Biochemist: A tryptophan sits in a loop at this site, near a helix rich in basic residues. What are the proteins?

The target, a NADAR family protein from Anaerolineae: MSENEISAFRGPHDFLSNFYAADVELEGAEYPTIEHAFQAAKSLDFAERRAVKNAKTASEAKRMGRKIKRRADWFDVSLVIMENLVRQKFTRYPELGSKLLETGDADLIEGNNWNDRFYGAVYDTNRNVWMGENHLGKILMKVRDELKQEAK

The starting 92-residue minibinder: GLDFTFEGLDDEENSERLIAFFREQADAAETAEEREMYRILASILAGPPGNLDEGFNAILDYAIRYYPKVAKQLEALEDKYYATKAYYEALQ

The two are predicted to dock like this:
């Protein structure tokens, strides 16, 4: 059986979501979720970053990030920033690292229905495949592999 | 603009009403492109997780990429959503 995938970062797999509560550090400040930190990273202005840090929910942080004028180099740095934040979450919290390891060799896919094909993927029901770059899933699987090597 | 009114704090009820509203807009659409766009907005909201905070983020992510005029209308509707939410929370 070659089909082993996790494509919904909800319910038993909500810990894979960037919305999951886990403090991460970005350039000297702590953020309550990866989503808060990632959205704040779009700005180089300390006041904008502080406002995003103080958002009550990850959804609010994402909404605030939609209104930020992104730093000029955003597309050059965004994946490296996301990877660093994801690595922190799963190394700072050993229980989360263990849950990530428990996903074994499953493909991790950030499935969505609003056509985010960069960080996630959209299921094509005609072709029965996931379409998208799935960069979050790729980063999660990379960090999982790193944890496997450390556990040797 | 989008002529929709939120009623209270019940996200499930308001979400169901907004989904129905987008389906009505699709039914009334004059072009196939507009009809398909409203059907997609309804479909996004009908999917998980079912709350409007995440639902608005999802439909705006979609609309900003493909339909910037509609995205502006959705931002205005989002503003109404959060104003309504703040009003009822202040009454508690």
């Amino acid at each position: 059986m070659s089909e082993n995938e996790i494509s919904a970062f909800r319910g038993p797999h909500d810990f894979l979501s960037n919305f999951y509560a886990a403090d991460v550090e970005l350039e000297g400040a702590e953020y309550p979720t990866i989503e808060h930190a990632f959205q704040a990273a779009k700005s180089l202005d300390f006041a904008e970053r502080r406002a995003v840090k103080n958002a009550k929910t990850a959804s609010e942080a994402k909404r605030m990030g939609r209104k930020i004028k992104r730093r000029a180099d955003w597309f050059d740095v965004s994946l490296v920033i996301m990877e660093n934040l994801v690595r922190q979450k799963f190394t700072r919290y050993p229980e989360l690292g263990s849950k990530l390891l428990e996903t074994g060799d499953a493909d991790l896919i950030e499935g969505n229905n609003w056509n985010d094909r960069f960080y996630g993927a959209v299921y094509d029901t005609n072709r029965n495949v996931w379409m998208g770059e799935n960069h979050l899933g790729k980063i999660l699987m990379k960090v999982r592999d790193e944890l496997k090597q450390e556990a040797k | 603009g989008l002529d929709f009114t939120f009623e209270g704090l019940d996200d499930e009820e308001n979400s169901e009403r907004l989904i129905a509203f987008f389906r009505e807009q699709a039914d009334a659409a004059e072009t196939a492109e507009e009809r398909e766009m409203y059907r997609i907005l309804a479909s996004i909201l009908a999917g998980p997780p079912g709350n409007l905070d995440e639902g608005f983020n999802a439909i705006l992510d979609y609309a900003i990429r493909y339909y910037p005029k509609v995205a502006k209308q959705l931002e205005a509707l989002e503003d109404k959503y959060y104003a309504t939410k703040a009003y009822y929370e202040a009454l508690q």

Structural biologist: Every structure and outcome here is computed, not measured. Mutations are in the binder, and the residues they touch are the target's. Each design is compared with the parent, the best so far.

Biochemist: What does Ala58Ile/Tyr62Asn/Tyr82Arg do?

Structural biologist: Ala58 and Tyr62 rest against Trp114, and Tyr82 against Arg63. Predicted affinity falls sharply, with no reliable placement on the target. Lost aromatic packing may matter, but the mutations cannot be separated.

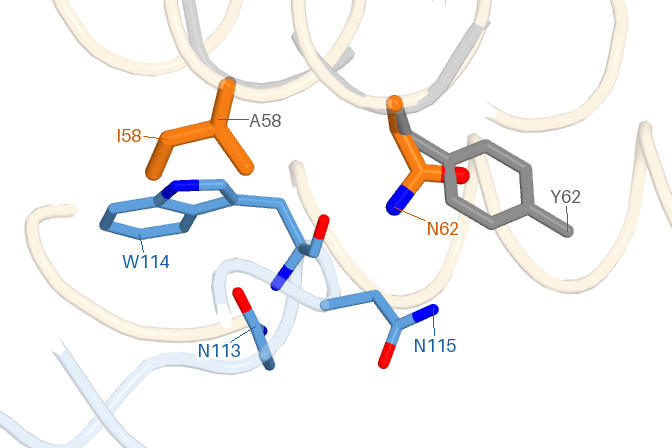
Tyr62Asn/Ala58Ile on the parent's pose near Trp114, with old side chains gray, new ones orange and target residues blue. Throughout, dashed lines are the polar contacts of just the one model drawn; the text goes by what most predictions agree on, which may be fewer bonds.

Biochemist: And Pro48Glu/Asn57Glu/Tyr66Thr?

Structural biologist: Pro48 touches Arg10, Asn57 hydrogen-bonds to Arg66 and the Ser59 backbone, and Tyr66 to Asn115. This is a much poorer predicted binder, its position uncertain. Glutamate may be unable to reproduce asparagine's bonds.

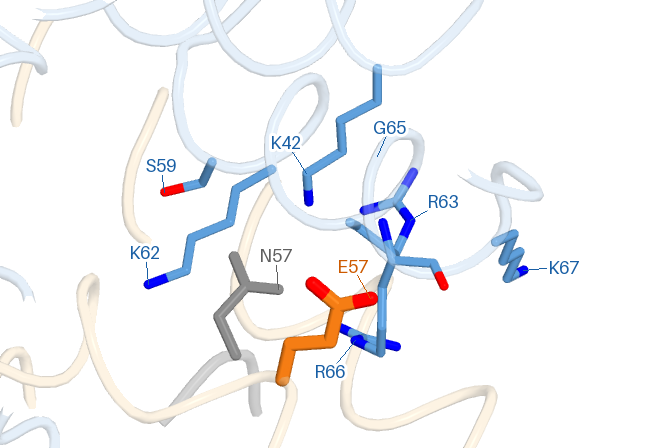
Asn57Glu on the parent's pose, near Ser59, Lys62 and Arg66.

Biochemist: What about Pro48Trp/Asn57Val/Tyr62Ile?

Structural biologist: The originals meet Arg10, the basic helix and Trp114, respectively. The design scores far below the parent and finds no convincing fit. Valine's side chain cannot hydrogen-bond, one possible cause among several.

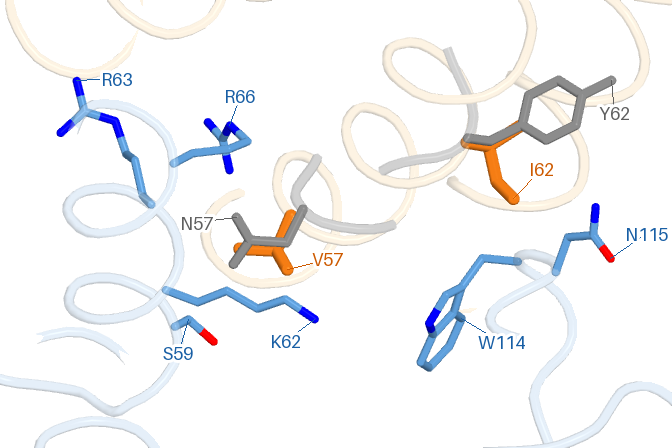
Asn57Val/Tyr62Ile near Ser59, Arg66 and Trp114.

Biochemist: Pro48Ala/Asp53Ile/Leu60Ile?

Structural biologist: Pro48 lies against Arg10, Asp53 grazes Ser59, and Leu60 leans on Arg66. The modelled interface deteriorates badly, leaving no dependable contacts to explain why.

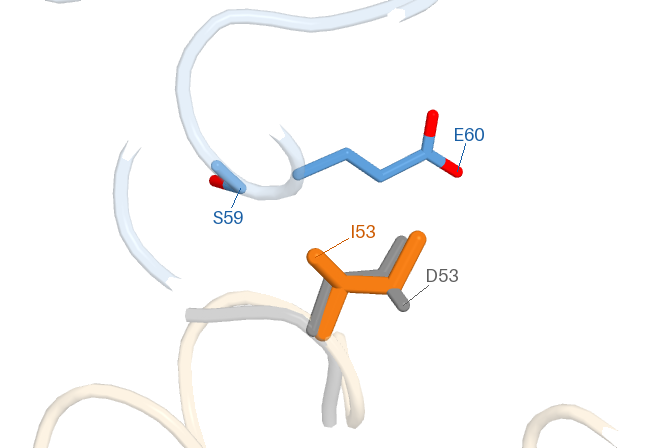
Asp53Ile beside Ser59 and Glu60.

Biochemist: What happens with Leu60Asp alone?

Structural biologist: It replaces the leucine against Arg66 and is predicted to bind far more weakly, with no settled arrangement. Opposite charge is evidently insufficient; arginine's long aliphatic stem probably suits a hydrophobic neighbour here.

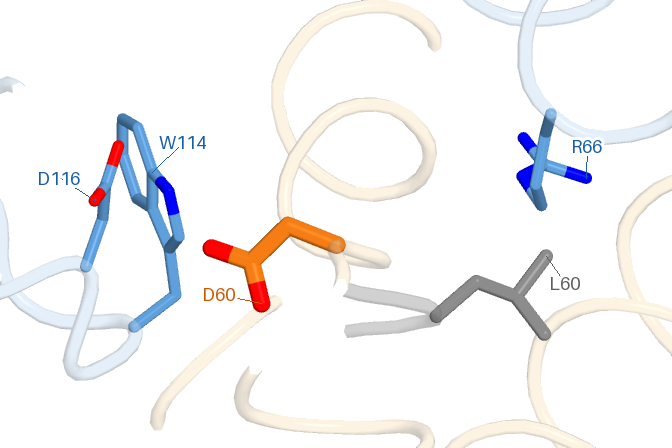
Leu60Asp on the parent's pose, near Arg66, Trp114 and Asp116.

Biochemist: And Ile44Ala?

Structural biologist: Ile44, in the binder's second helix, touches Asn113 and Trp114. Predicted affinity falls. Alanine reaches only Trp114; the binder's Asp61 loses that ring, while its Tyr62 gains Asn115. The smaller side chain probably supports the loop less well.

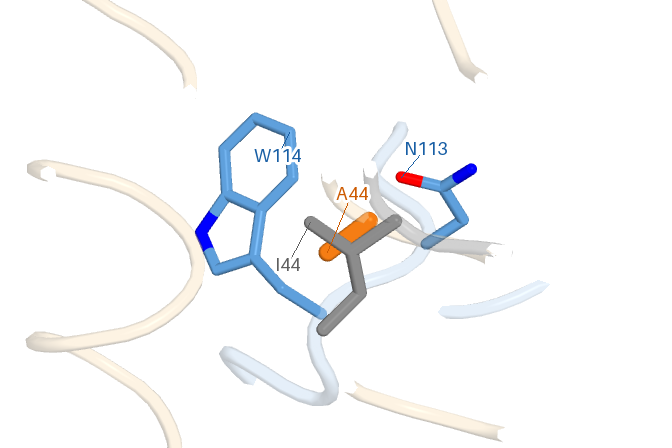
Ile44Ala beside Asn113 and Trp114.

Biochemist: How does Pro48Ser/Ile64Asp/Tyr82Lys fare?

Structural biologist: Each original lies against an arginine: Arg10, Arg66 and Arg63, in order. The design scores far below the parent, without a trustworthy docking. Trading nonpolar surface for polar groups could be responsible.

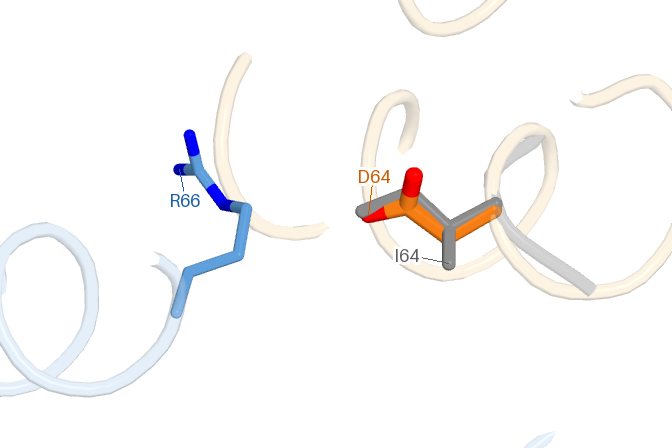
Ile64Asp on the parent's pose, beside Arg66.

Biochemist: What of Tyr62His/Arg65Ala/Glu75Arg?

Structural biologist: Tyr62 contacts Trp114, Arg65 skims Trp114 through Asp116, and Glu75 brushes Arg66. It is a poorer predicted binder. Histidine keeps the Trp114 contact, alanine makes no lasting one, and Arg75 puts positive charge near Arg66, so repulsion may contribute.

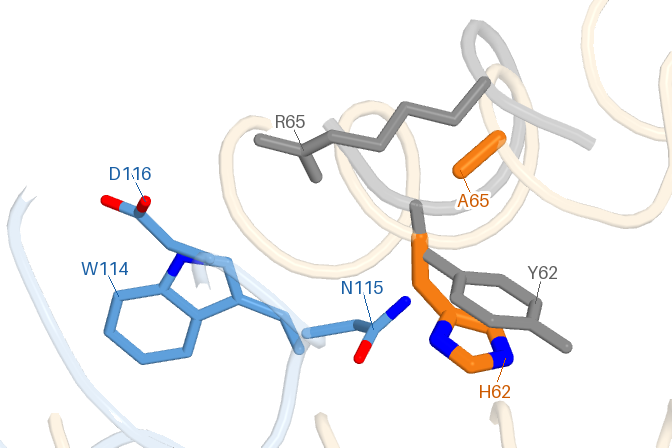
Tyr62His/Arg65Ala near Trp114, Asn115 and Asp116.

Biochemist: Pro48Asp/Glu78Asp/Tyr82Ala?

Structural biologist: Pro48 meets Arg10, Glu78 and Tyr82 touch Arg63, and Glu78 forms a salt bridge with Arg66. Predicted affinity falls steeply, and the binder cannot be placed reliably. The shorter side chains may not reach those arginines.

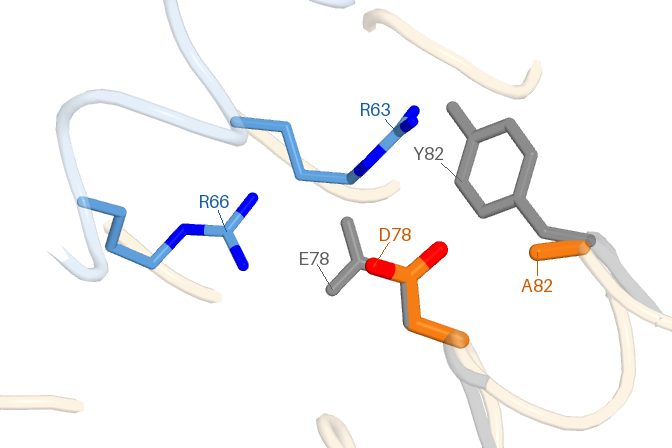
Glu78Asp/Tyr82Ala on the parent's pose, near Arg63 and Arg66.

Biochemist: How about Gly47Tyr/Glu54Asp/Asp61Tyr?

Structural biologist: Gly47 scarcely reaches Asn113, Glu54 touches Phe19, and Asp61 pairs with Lys62 while touching Trp114. The modelled interface improves, making this the new parent.

Tyr47 hydrogen-bonds to Arg10 and, through backbone, to Asn113. Asp54 bonds to Ser59. Tyr61 gives up the salt bridge but lies along Trp114, Asn115 and Asp116, hydrogen-bonding to the last. Elsewhere, the binder's Ser43 gains a backbone hydrogen bond with Asn113, Tyr62 touches Asn115, and Glu78 adds a salt bridge with Arg63. Fuller coverage of the loop plausibly helps, though no single mutation can take credit.

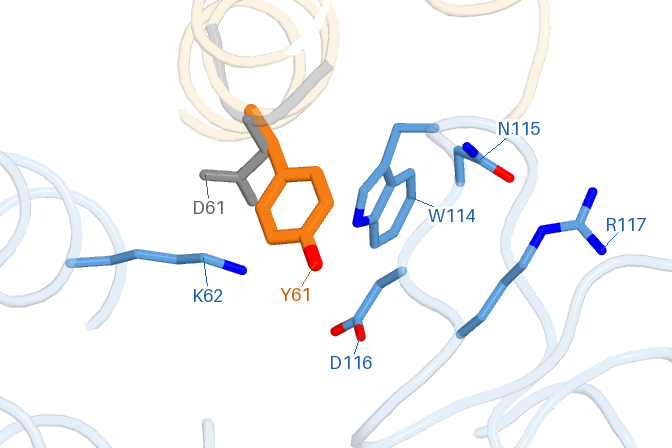
Asp61Tyr near Lys62, Trp114, Asn115 and Asp116.

Biochemist: What does Asp53Glu do?

Structural biologist: Asp53 only grazes Ser59, yet this design is predicted to bind much more weakly. The binder shifts, Glu53 brushes Arg70, and Tyr47 loses its bond to Arg10. The contacts do not explain why one extra methylene costs so much.

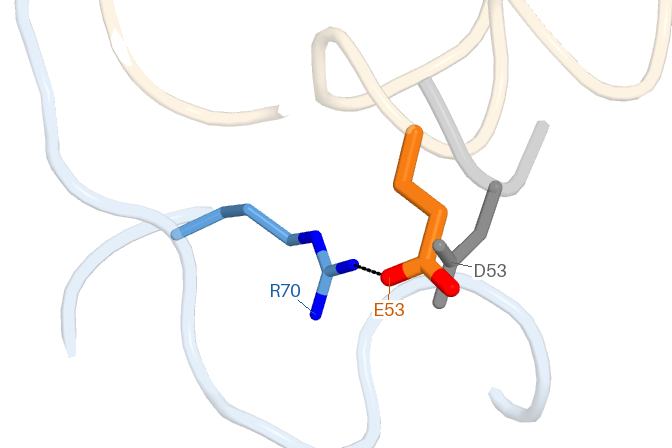
Asp53Glu near Arg70, with the old binder laid onto the new pose.

Biochemist: And Tyr47Trp?

Structural biologist: Tyr47, in a binder loop, bonds to Arg10 and Asn113. Predicted affinity rises, and the mutation is carried forward. Tryptophan loses those bonds but spreads across Gly111, Asn112, Asn113 and Trp114. The binder's Asp53 also settles against Ser59, and Tyr82 against Glu60. A broad ring seems worth more here than tyrosine's hydrogen bonds.

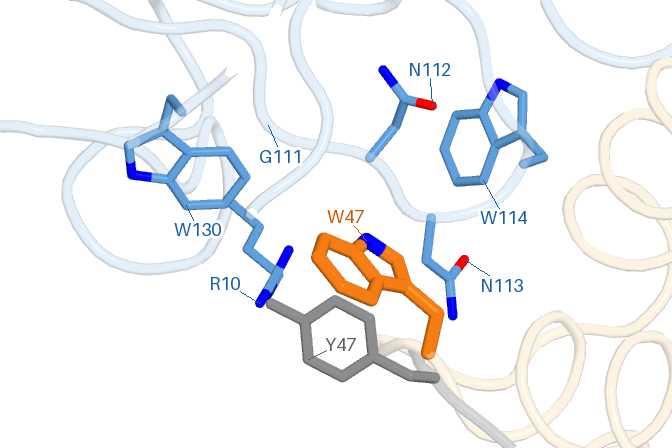
Tyr47Trp near Arg10 and the loop from Gly111 to Trp114.

Biochemist: Tyr82Lys by itself?

Structural biologist: Tyr82, in the binder's fourth helix, rests on Glu60 and Arg63. The result is a far poorer predicted binder with no credible placement. Arginine and alanine here also appeared in designs scoring far below their parent, so the missing ring is a likely cause. Lysine may additionally repel Arg63.

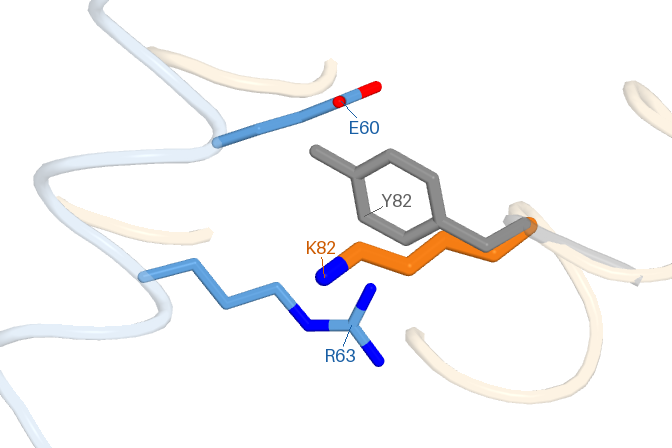
Tyr82Lys on the parent's pose, beside Glu60 and Arg63.

Biochemist: What about Tyr61Lys?

Structural biologist: Tyr61 lies against Trp114 and Asp116. The modelled interface deteriorates severely, and the orientation becomes uncertain. Aspartate was tolerated here, so losing the ring may be only part of it; positive charge near the target's Lys62 could also hurt.

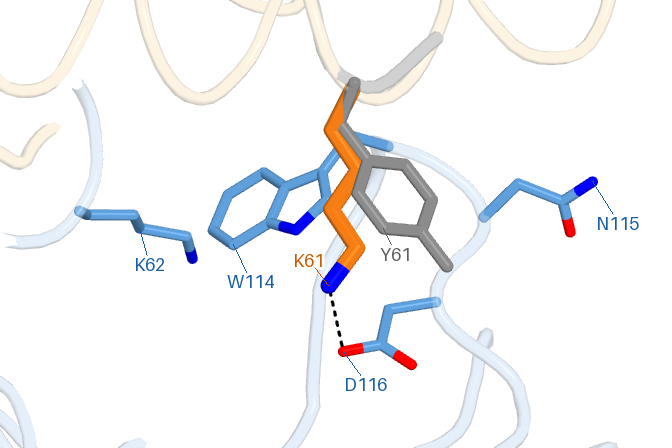
Tyr61Lys near Lys62, Trp114 and Asp116.

Biochemist: And Ile44Gln?

Structural biologist: Ile44 still contacts Asn113 and Trp114. The design scores far below the parent, with no clear binding mode. Together with the alanine result, this suggests the position needs both bulk and hydrophobicity.

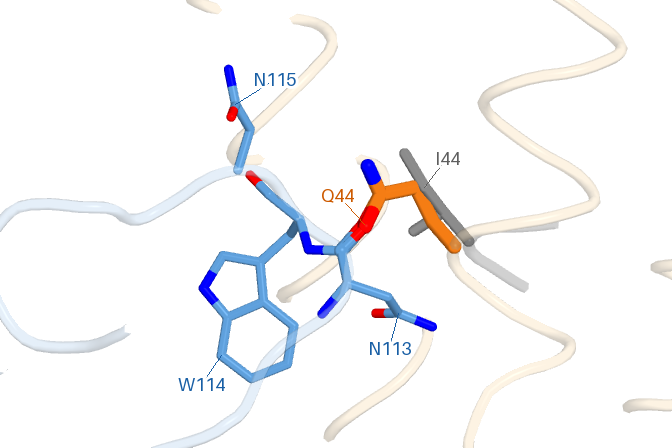
Ile44Gln near Asn113, Trp114 and Asn115.

Biochemist: How does Tyr66Phe compare?

Structural biologist: Tyr66 hydrogen-bonds to Asn115. Predicted affinity is essentially unchanged, and the parent stays. Phenylalanine still touches Asn115, so the hydroxyl appears dispensable.

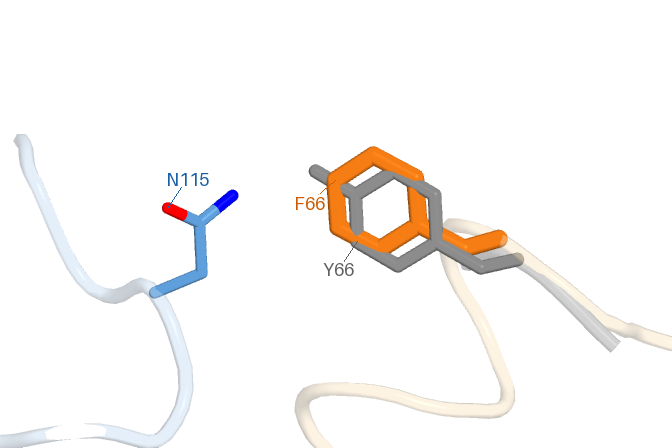
Tyr66Phe beside Asn115.

Biochemist: And Ile44Ser/Asp54Leu/Asn57Gln?

Structural biologist: Ile44 meets Asn113 and Trp114, Asp54 bonds to Ser59, and Asn57 bonds to Ser59 and Arg66 while touching Lys62. It is predicted to bind far more weakly and has no well-defined position. Serine at 44 fits the earlier pattern, but disturbed hydrogen bonds could matter too.

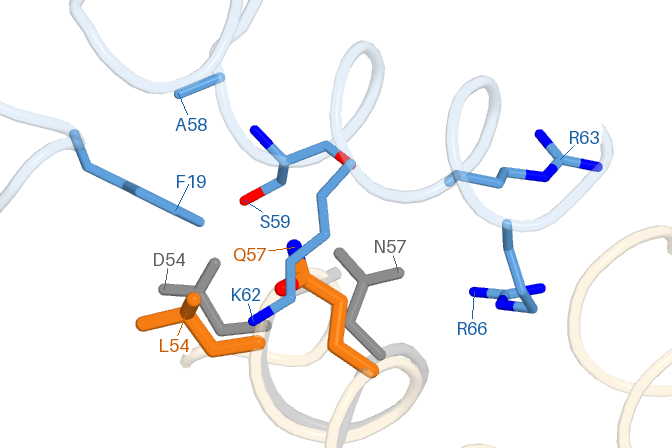
Asn57Gln/Asp54Leu on the parent's pose, near Ser59, Lys62 and Arg66.

Biochemist: Which design is best overall?

Structural biologist: The one carrying Gly47Trp/Glu54Asp/Asp61Tyr, a far better predicted binder than the start, with a confidently modelled interface.

Its sequence: GLDFTFEGLDDEENSERLIAFFREQADAAETAEEREMYRILASILAWPPGNLDDGFNAILYYAIRYYPKVAKQLEALEDKYYATKAYYEALQ

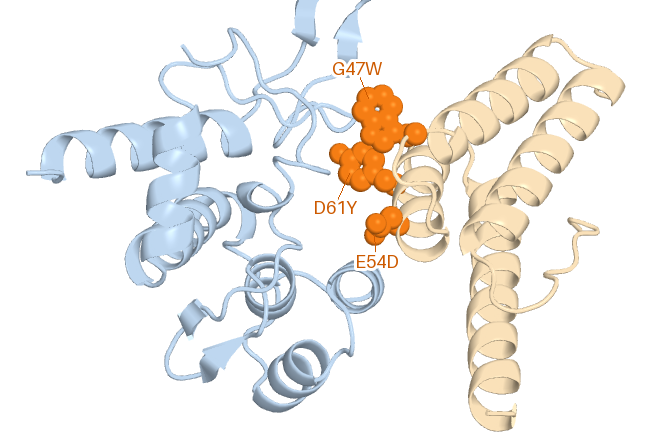
The final complex, target pale blue and binder pale orange, with side chains that differ from the start as orange spheres.

Biochemist: So what does this target want from a binder?

Structural biologist: The predictions favor hydrophobic and aromatic cover for the loop around Trp114: bulky Ile44 and broad Trp47, alongside Ala58, Tyr61 and Tyr62. Either tyrosine or phenylalanine serves at 66.

Along the target's basic helix, they favor Leu60 against Arg66 and the Tyr82 ring against Glu60 and Arg63. The best design also has Ile64 on Arg66, Asp54 and Asn57 hydrogen-bonding to Ser59, Glu78 and Asp79 forming salt bridges with Arg63, and Pro48 against Arg10, though none of these is tested alone.

The predictions argue against shrinking Ile44 or making it polar, lengthening Asp53, placing lysine at 61 or 82, and trading Leu60 for an acid simply because an arginine is nearby.